Biochemist: The site on this Sneathiella cytochrome c poses a chemical problem: a helical surface rich in glycine and methionine, bordered by lysines and arginines. How does a binder cover the nonpolar part while accommodating those charges?

The target sequence is MKVMLTKTAVAMLAGAALFMGIATAHSESTGNAEADFRIAEMKKLGMNMGAIGKVAKGEMSYSDSLNDNAMQIAEIAANMGKLFPEGSGVEASRAKPEIWTEKDAFQKDIENLQAAATQLVAAVKTGDQAMIGAALKETGGTCGACHKQFRKPKD

The starting 63-residue minibinder is DVKSDVELMFIRQGRDTYRDNPDALSPETREKLSRALEAYKKGGVKAFFRNISFDDLAELFIM

Modelled complex:
Amino acid sequence: MKVMLTKTAVAMLAGAALFMGIATAHSESTGNAEADFRIAEMKKLGMNMGAIGKVAKGEMSYSDSLNDNAMQIAEIAANMGKLFPEGSGVEASRAKPEIWTEKDAFQKDIENLQAAATQLVAAVKTGDQAMIGAALKETGGTCGACHKQFRKPKD
Amino acid sequence: DVKSDVELMFIRQGRDTYRDNPDALSPETREKLSRALEAYKKGGVKAFFRNISFDDLAELFIM
Repeated sequence: MKVMLTKTAVAMLAGAALFMGIATAHSESTGNAEADFRIAEMKKLGMNMGAIGKVAKGEMSYSDSLNDNAMQIAEIAANMGKLFPEGSGVEASRAKPEIWTEKDAFQKDIENLQAAATQLVAAVKTGDQAMIGAALKETGGTCGACHKQFRKPKD
Repeated sequence: DVKSDVELMFIRQGRDTYRDNPDALSPETREKLSRALEAYKKGGVKAFFRNISFDDLAELFIM
């Protein structure tokens, strides 16, 4: 029985064959590919925020690679609305259904994040630690505001 | 001071997530964050970051 090829095909649909399967294999799927993709993108956004945070805190020295971190945040922010297609608010996801009924409020939070991310890219380009830190704080604030409105609380 | 502001932003996000949305975090990160928040009460920002890293805190942004 060659069920092995079927298992491999499922695991490889997202390009997991290269190197991503380890983390994906240890994280259970929501059962919805769009929600799974959103969660991975949000984690990537958080990793980039943390990398800039290390520099802003003085834990790591500034290097030009920090511009890549800021640009990834801005790219994810630019695509943020596409991460929440209708039908992706499945039970295992922490996204509130209000994302799809309170569209104007959700769109405003997205626009605030996009503006903050644009300022973060500009700040990181300067290499000025104070400007980078201020922009990172502002960006984090927009994330928290959206989460307060649209992320499910603990029952 | 901007360094302090960044650190406090992450701590506030962690506190808010732990209080309101702990299931957004893996069990390992949730435990580290719990210890970090308790340590913060005693030893401030330094104690917090001795218990949890910026890499661990990436999960704060998941929806």

Structural biologist: The structures and binding effects here are computed, not measured, and may be mistaken. Each step makes one substitution in the best binder so far, the incumbent.

Biochemist: Take Phe10 to Thr. The ring, in the binder's first helix, rests on target Met49. Does the variant bind more tightly?

Structural biologist: No, it is predicted to bind far less tightly. No reliable pose emerges, probably because small, polar threonine cannot replace the ring's nonpolar surface.

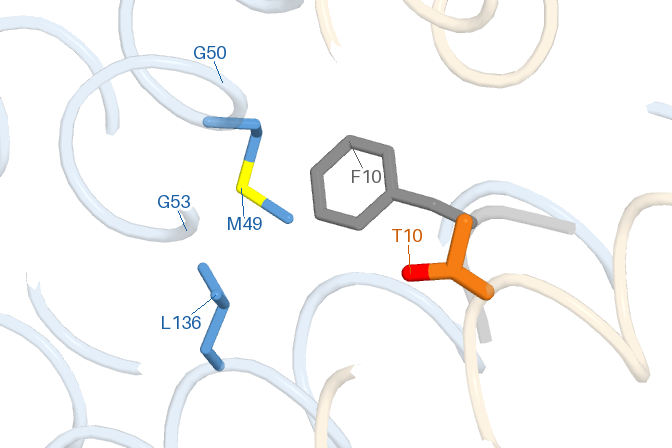
Phe10 to Thr near Met49, Gly50 and Leu136, with the old side chain gray, the new one orange and target residues blue. In every panel, a dashed line is a polar contact in that particular model; the text goes by what most predictions agree on, which may be fewer bonds.

Biochemist: In the same helix, Gln13 hydrogen-bonds to the backbone of target Gly140. Is Gln13 to Met likely to gain or lose affinity?

Structural biologist: It is predicted to gain, and becomes the incumbent. Methionine only grazes target Gly140, Cys143 and His147. A nonpolar chain may be cheaper to bury here, but such light contacts explain little.

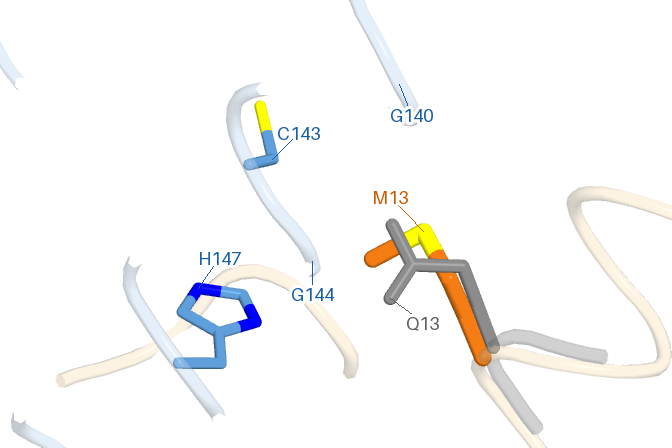
Gln13 to Met beside target Gly140, Cys143, Gly144 and His147.

Biochemist: Glu38, in the binder's second helix, has no lasting target contact. Does Glu38 to Ala compromise binding?

Structural biologist: No, predicted binding matches the incumbent's, so glutamate stays. Alanine also lies clear of the target.

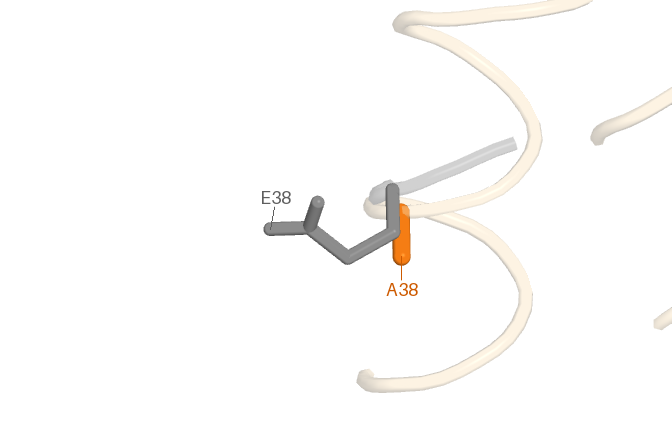
Glu38 to Ala, with no target residue close enough to draw.

Biochemist: The binder's C-terminal Met63 nestles among target Phe84, Ile99, Cys146, His147, Phe150 and Arg151, and shares a backbone hydrogen bond with Ala95. Is Met63 to Lys a downgrade?

Structural biologist: Yes, a large predicted downgrade, with no dependable pose. Burying a charge in that mostly nonpolar pocket is presumably costly.

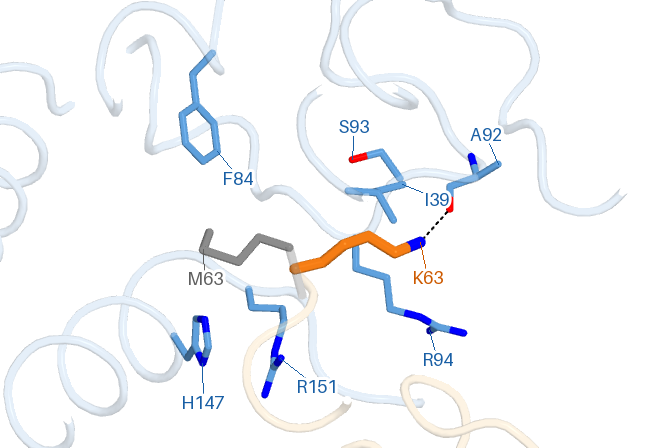
Met63 to Lys among target residues including Ile39, Phe84, His147 and Arg151.

Biochemist: Asp5, in the first helix, forms a salt bridge with target Lys137. Does Asp5 to Glu tighten binding?

Structural biologist: No, the modelled binding is about as tight, and aspartate remains. The longer acid keeps the bridge, though binder Val6 loses touch with target Leu136.

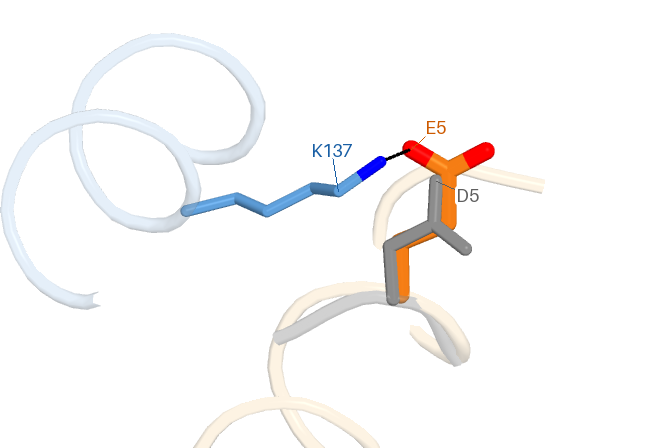
Asp5 to Glu beside target Lys137.

Biochemist: Ala58, in the binder's fourth helix, lies against target Gly46 and Met47. Would Ala58 to His gain or lose affinity?

Structural biologist: It is expected to lose. Histidine keeps both contacts and reaches target Lys43, but binder Glu59 loses its salt bridge to that lysine. The ring probably crowds a close fit between helices.

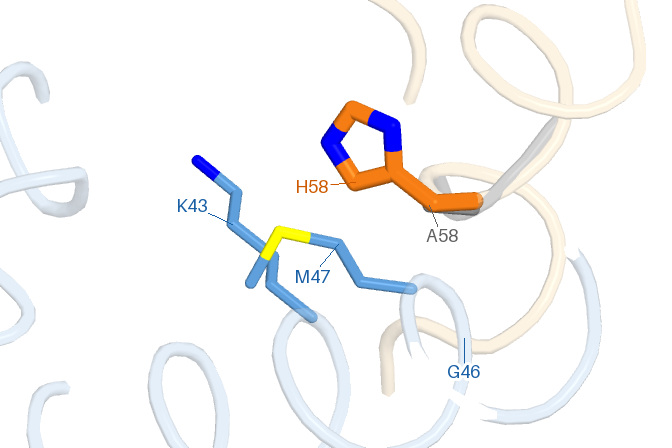
Ala58 to His against target Lys43, Gly46 and Met47.

Biochemist: Asp5 to Lys reverses the charge paired with target Lys137. Does that compromise binding?

Structural biologist: No, it roughly matches in the prediction, and is not adopted. Lysine still touches Lys137 without a salt bridge, and new contacts appear elsewhere, including binder Phe49 against target Lys57. The bridge seems dispensable.

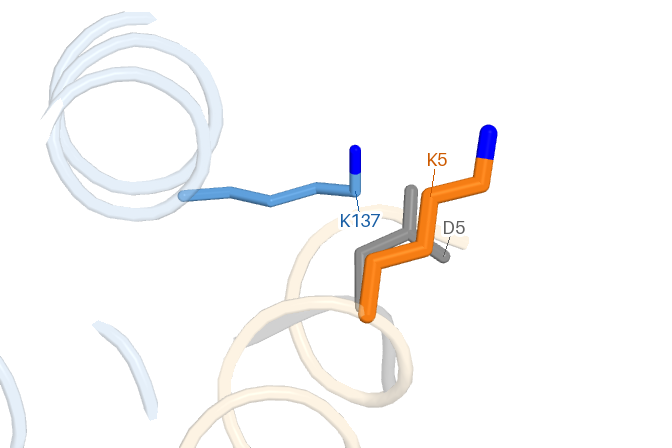
Asp5 to Lys beside target Lys137.

Biochemist: Asn21, in the loop after the first helix, leans on target Arg151 and hydrogen-bonds to the Lys152 backbone. Should Asn21 to Glu count as a downgrade?

Structural biologist: Yes, the predicted drop is large. Glutamate gains a salt bridge with Arg151 and touches target Pro153, but the Lys152 bond disappears, and binder Pro22 leaves target Lys154. Local fit may matter more than charge pairing.

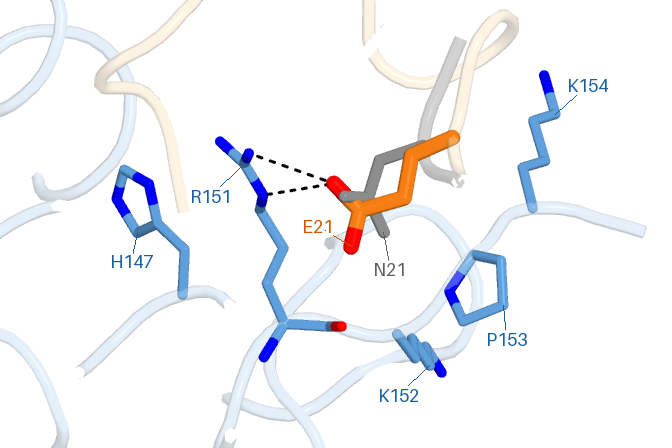
Asn21 to Glu near target Arg151, Lys152, Pro153 and Lys154.

Biochemist: Next door, Asp20 shares a backbone-to-backbone hydrogen bond with target Lys154. Does Asp20 to Ile bind more tightly?

Structural biologist: No, far less tightly by prediction, with no trustworthy pose. A backbone bond alone cannot explain that. Perhaps branched isoleucine distorts the helix end, or the acid suits its basic surroundings.

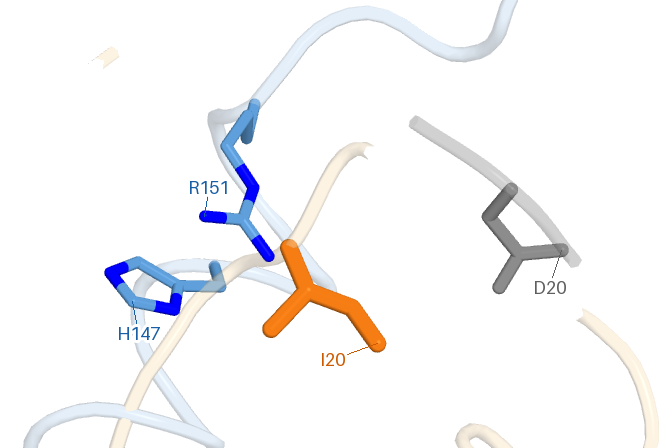
Asp20 to Ile, laid onto the earlier design's pose, near target His147 and Arg151.

Biochemist: Glu7, in the first helix, forms a salt bridge with target Lys57. Does Glu7 to Asp gain or lose affinity?

Structural biologist: Likely neither; predicted affinity holds, and glutamate stays. The shorter acid still reaches Lys57, apparently enough even though binder Val6 leaves target Ala56 and binder Glu59 loses its bridge.

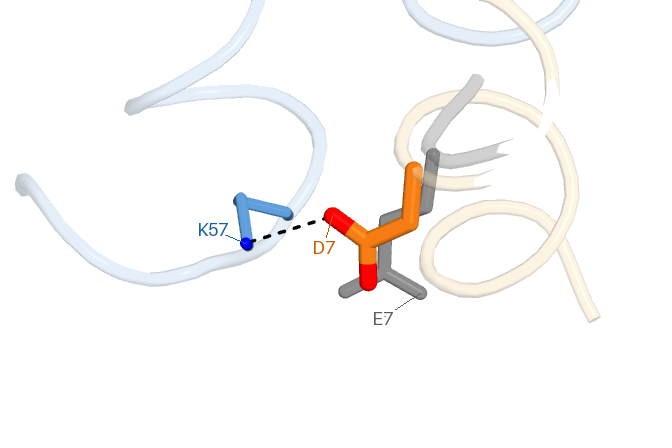
Glu7 to Asp beside target Lys57.

Biochemist: Leu60, in the fourth helix, hydrogen-bonds through its backbone to target Arg151. Does Leu60 to Val compromise binding?

Structural biologist: No, it is a predicted improvement and the new incumbent. The bond persists, while binder Phe10, Met13 and Asp20 gain contact with target Gly50, Gly144 and Pro153, respectively, and binder Asn21 leaves Arg151. The smaller side chain may let the first helix settle closer.

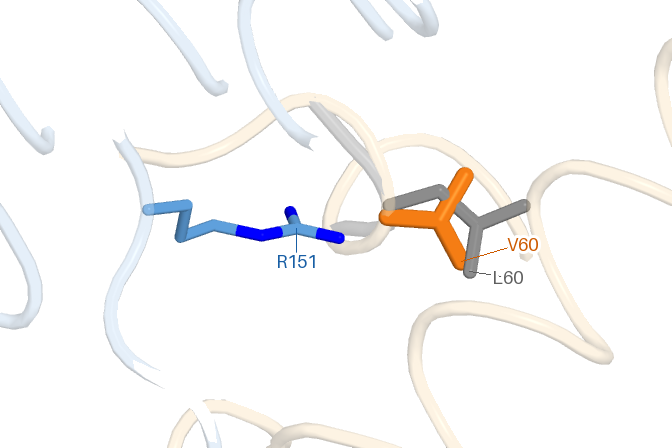
Leu60 to Val beside target Arg151.

Biochemist: Its neighbor Glu59 packs against target Lys43 and forms a salt bridge with it. Is Glu59 to Gly a downgrade?

Structural biologist: No, essentially a lateral move in the model, and it is not kept. Glycine makes no lasting contact, so this bridge probably contributes little.

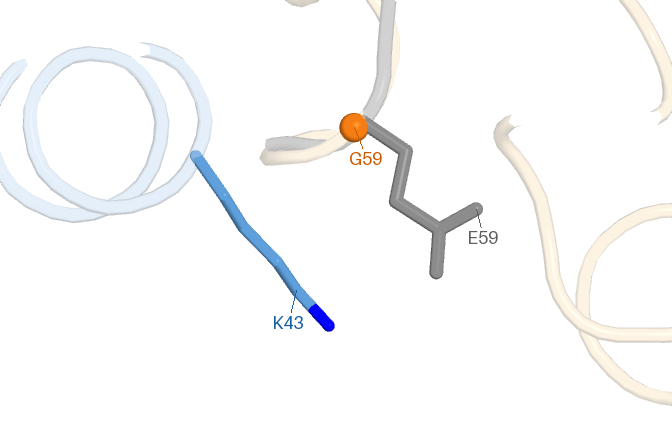
Glu59 to Gly near target Lys43.

Biochemist: Ala58 to Phe replaces the methyl against target Gly46 and Met47. Is binding tighter?

Structural biologist: No, it is computed to be less tight. Like histidine, phenylalanine adds contact with target Lys43, and binder Glu59 loses its hold there. Since removing Glu59's side chain is tolerated, bulk is the likelier culprit.

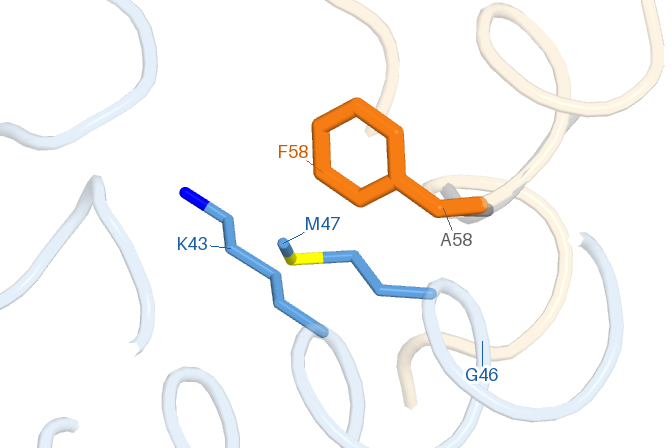
Ala58 to Phe against target Lys43, Gly46 and Met47.

Biochemist: Met63 now touches target Met42, Phe84, Phe106, Cys146, His147, Phe150 and Arg151. Would Met63 to Ala gain or lose affinity?

Structural biologist: It is predicted to lose heavily. Only the Met42 contact survives, suggesting that the pocket needs filling.

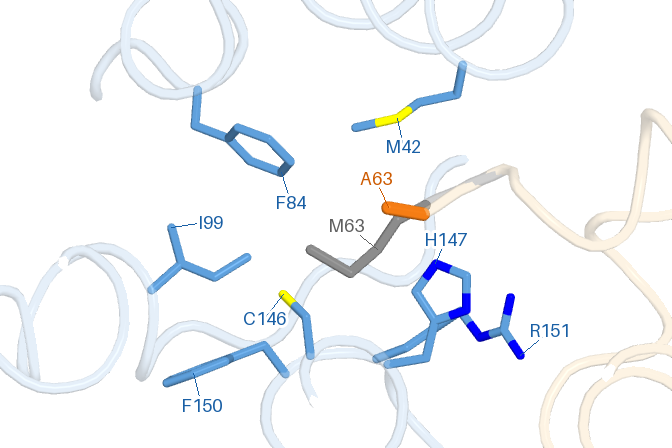
Met63 to Ala among target residues including Met42, Phe84, His147 and Phe150.

Biochemist: Phe10 now covers target Met49 and Gly50. Does Phe10 to Ile compromise binding?

Structural biologist: Yes, severely, according to the prediction. Isoleucine makes no lasting contact, and binder Met13 leaves target Gly144. Together with threonine, this suggests that the ring's reach and flat shape matter beyond hydrophobicity.

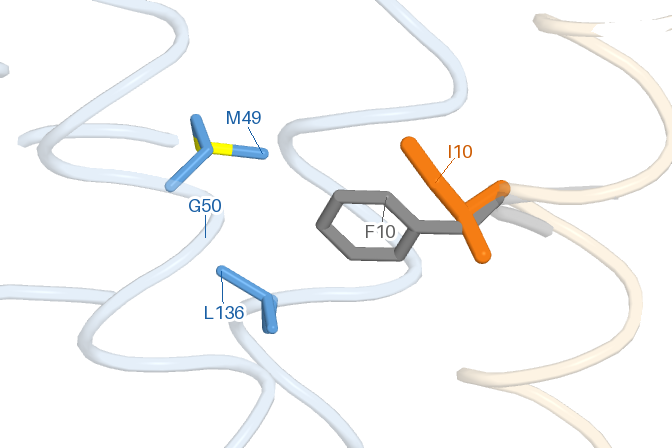
Phe10 to Ile near target Met49, Gly50 and Leu136.

Biochemist: Met63 to Leu changes the residue in the pocket lined by target Met42, Phe84 and Phe150. Is that a downgrade?

Structural biologist: No, it is predicted to be about level, so methionine stays. Leucine retains target Met42, Phe84, His147 and Arg151, though binder Val60 loses its backbone bond. It apparently supplies enough nonpolar volume.

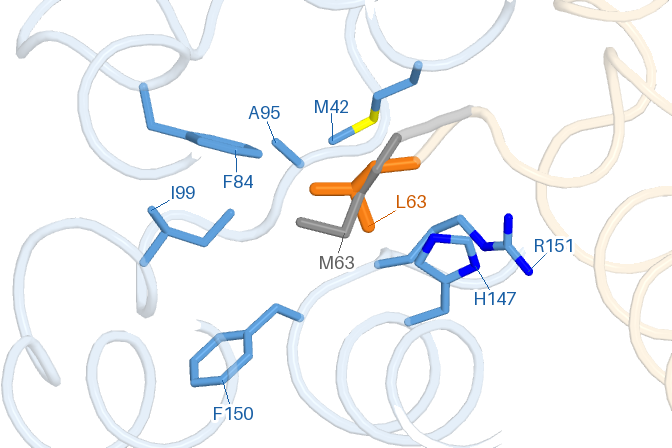
Met63 to Leu among target residues including Met42, Phe84, His147 and Arg151.

Biochemist: In the incumbent, Asn21 now touches and hydrogen-bonds to target Arg94. Does Asn21 to Ser bind more tightly?

Structural biologist: Yes, it is predicted to, and becomes the incumbent. Serine rests against target Arg151 and restores the Lys152 backbone bond, while binder Asp23 picks up Arg94. A short polar side chain probably fits this loop better than glutamate's long one.

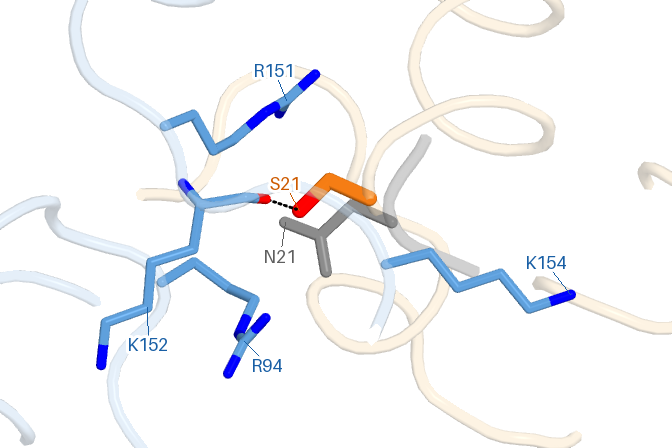
Asn21 to Ser near target Arg94, Arg151, Lys152 and Lys154.

Biochemist: Which design is best overall?

Structural biologist: The one carrying Gln13 to Met, Leu60 to Val and Asn21 to Ser. Its predicted binding is far better than the starting design's, with a confidently modelled interface.

Its sequence is DVKSDVELMFIRMGRDTYRDSPDALSPETREKLSRALEAYKKGGVKAFFRNISFDDLAEVFIM

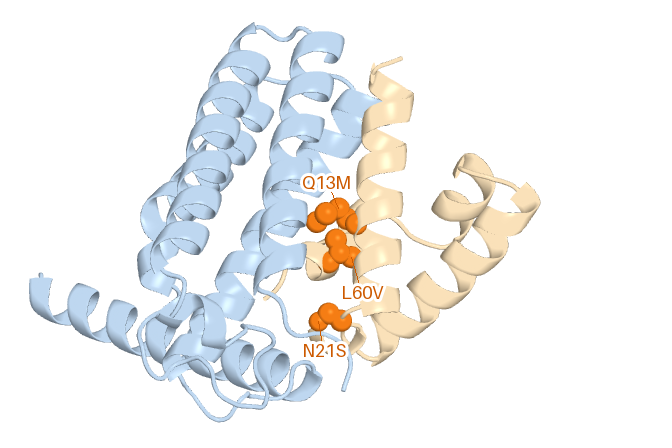
The final complex, with the target pale blue, the binder pale orange and side chains that differ from the start as orange spheres.

Biochemist: So what does this target want from a binder?

Structural biologist: The predictions favor two nonpolar anchors: phenylalanine at binder position 10, over target Met49 and Gly50, and methionine or leucine at 63, in the pocket by target Met42 and Phe84. Binder Phe54, Phe61 and Ile62 also pack broadly, though they are untested.

Around these, they favor small alanine at 58, valine at 60, serine at 21, aspartate at 20 and methionine at 13, although that methionine makes no lasting contact in the final model. The salt bridges from binder positions 5 and 59 look individually optional, and either acid serves at 7. The choices to avoid are threonine or isoleucine at 10, a charge or a tiny side chain at 63, rings at 58, isoleucine at 20 and glutamate at 21.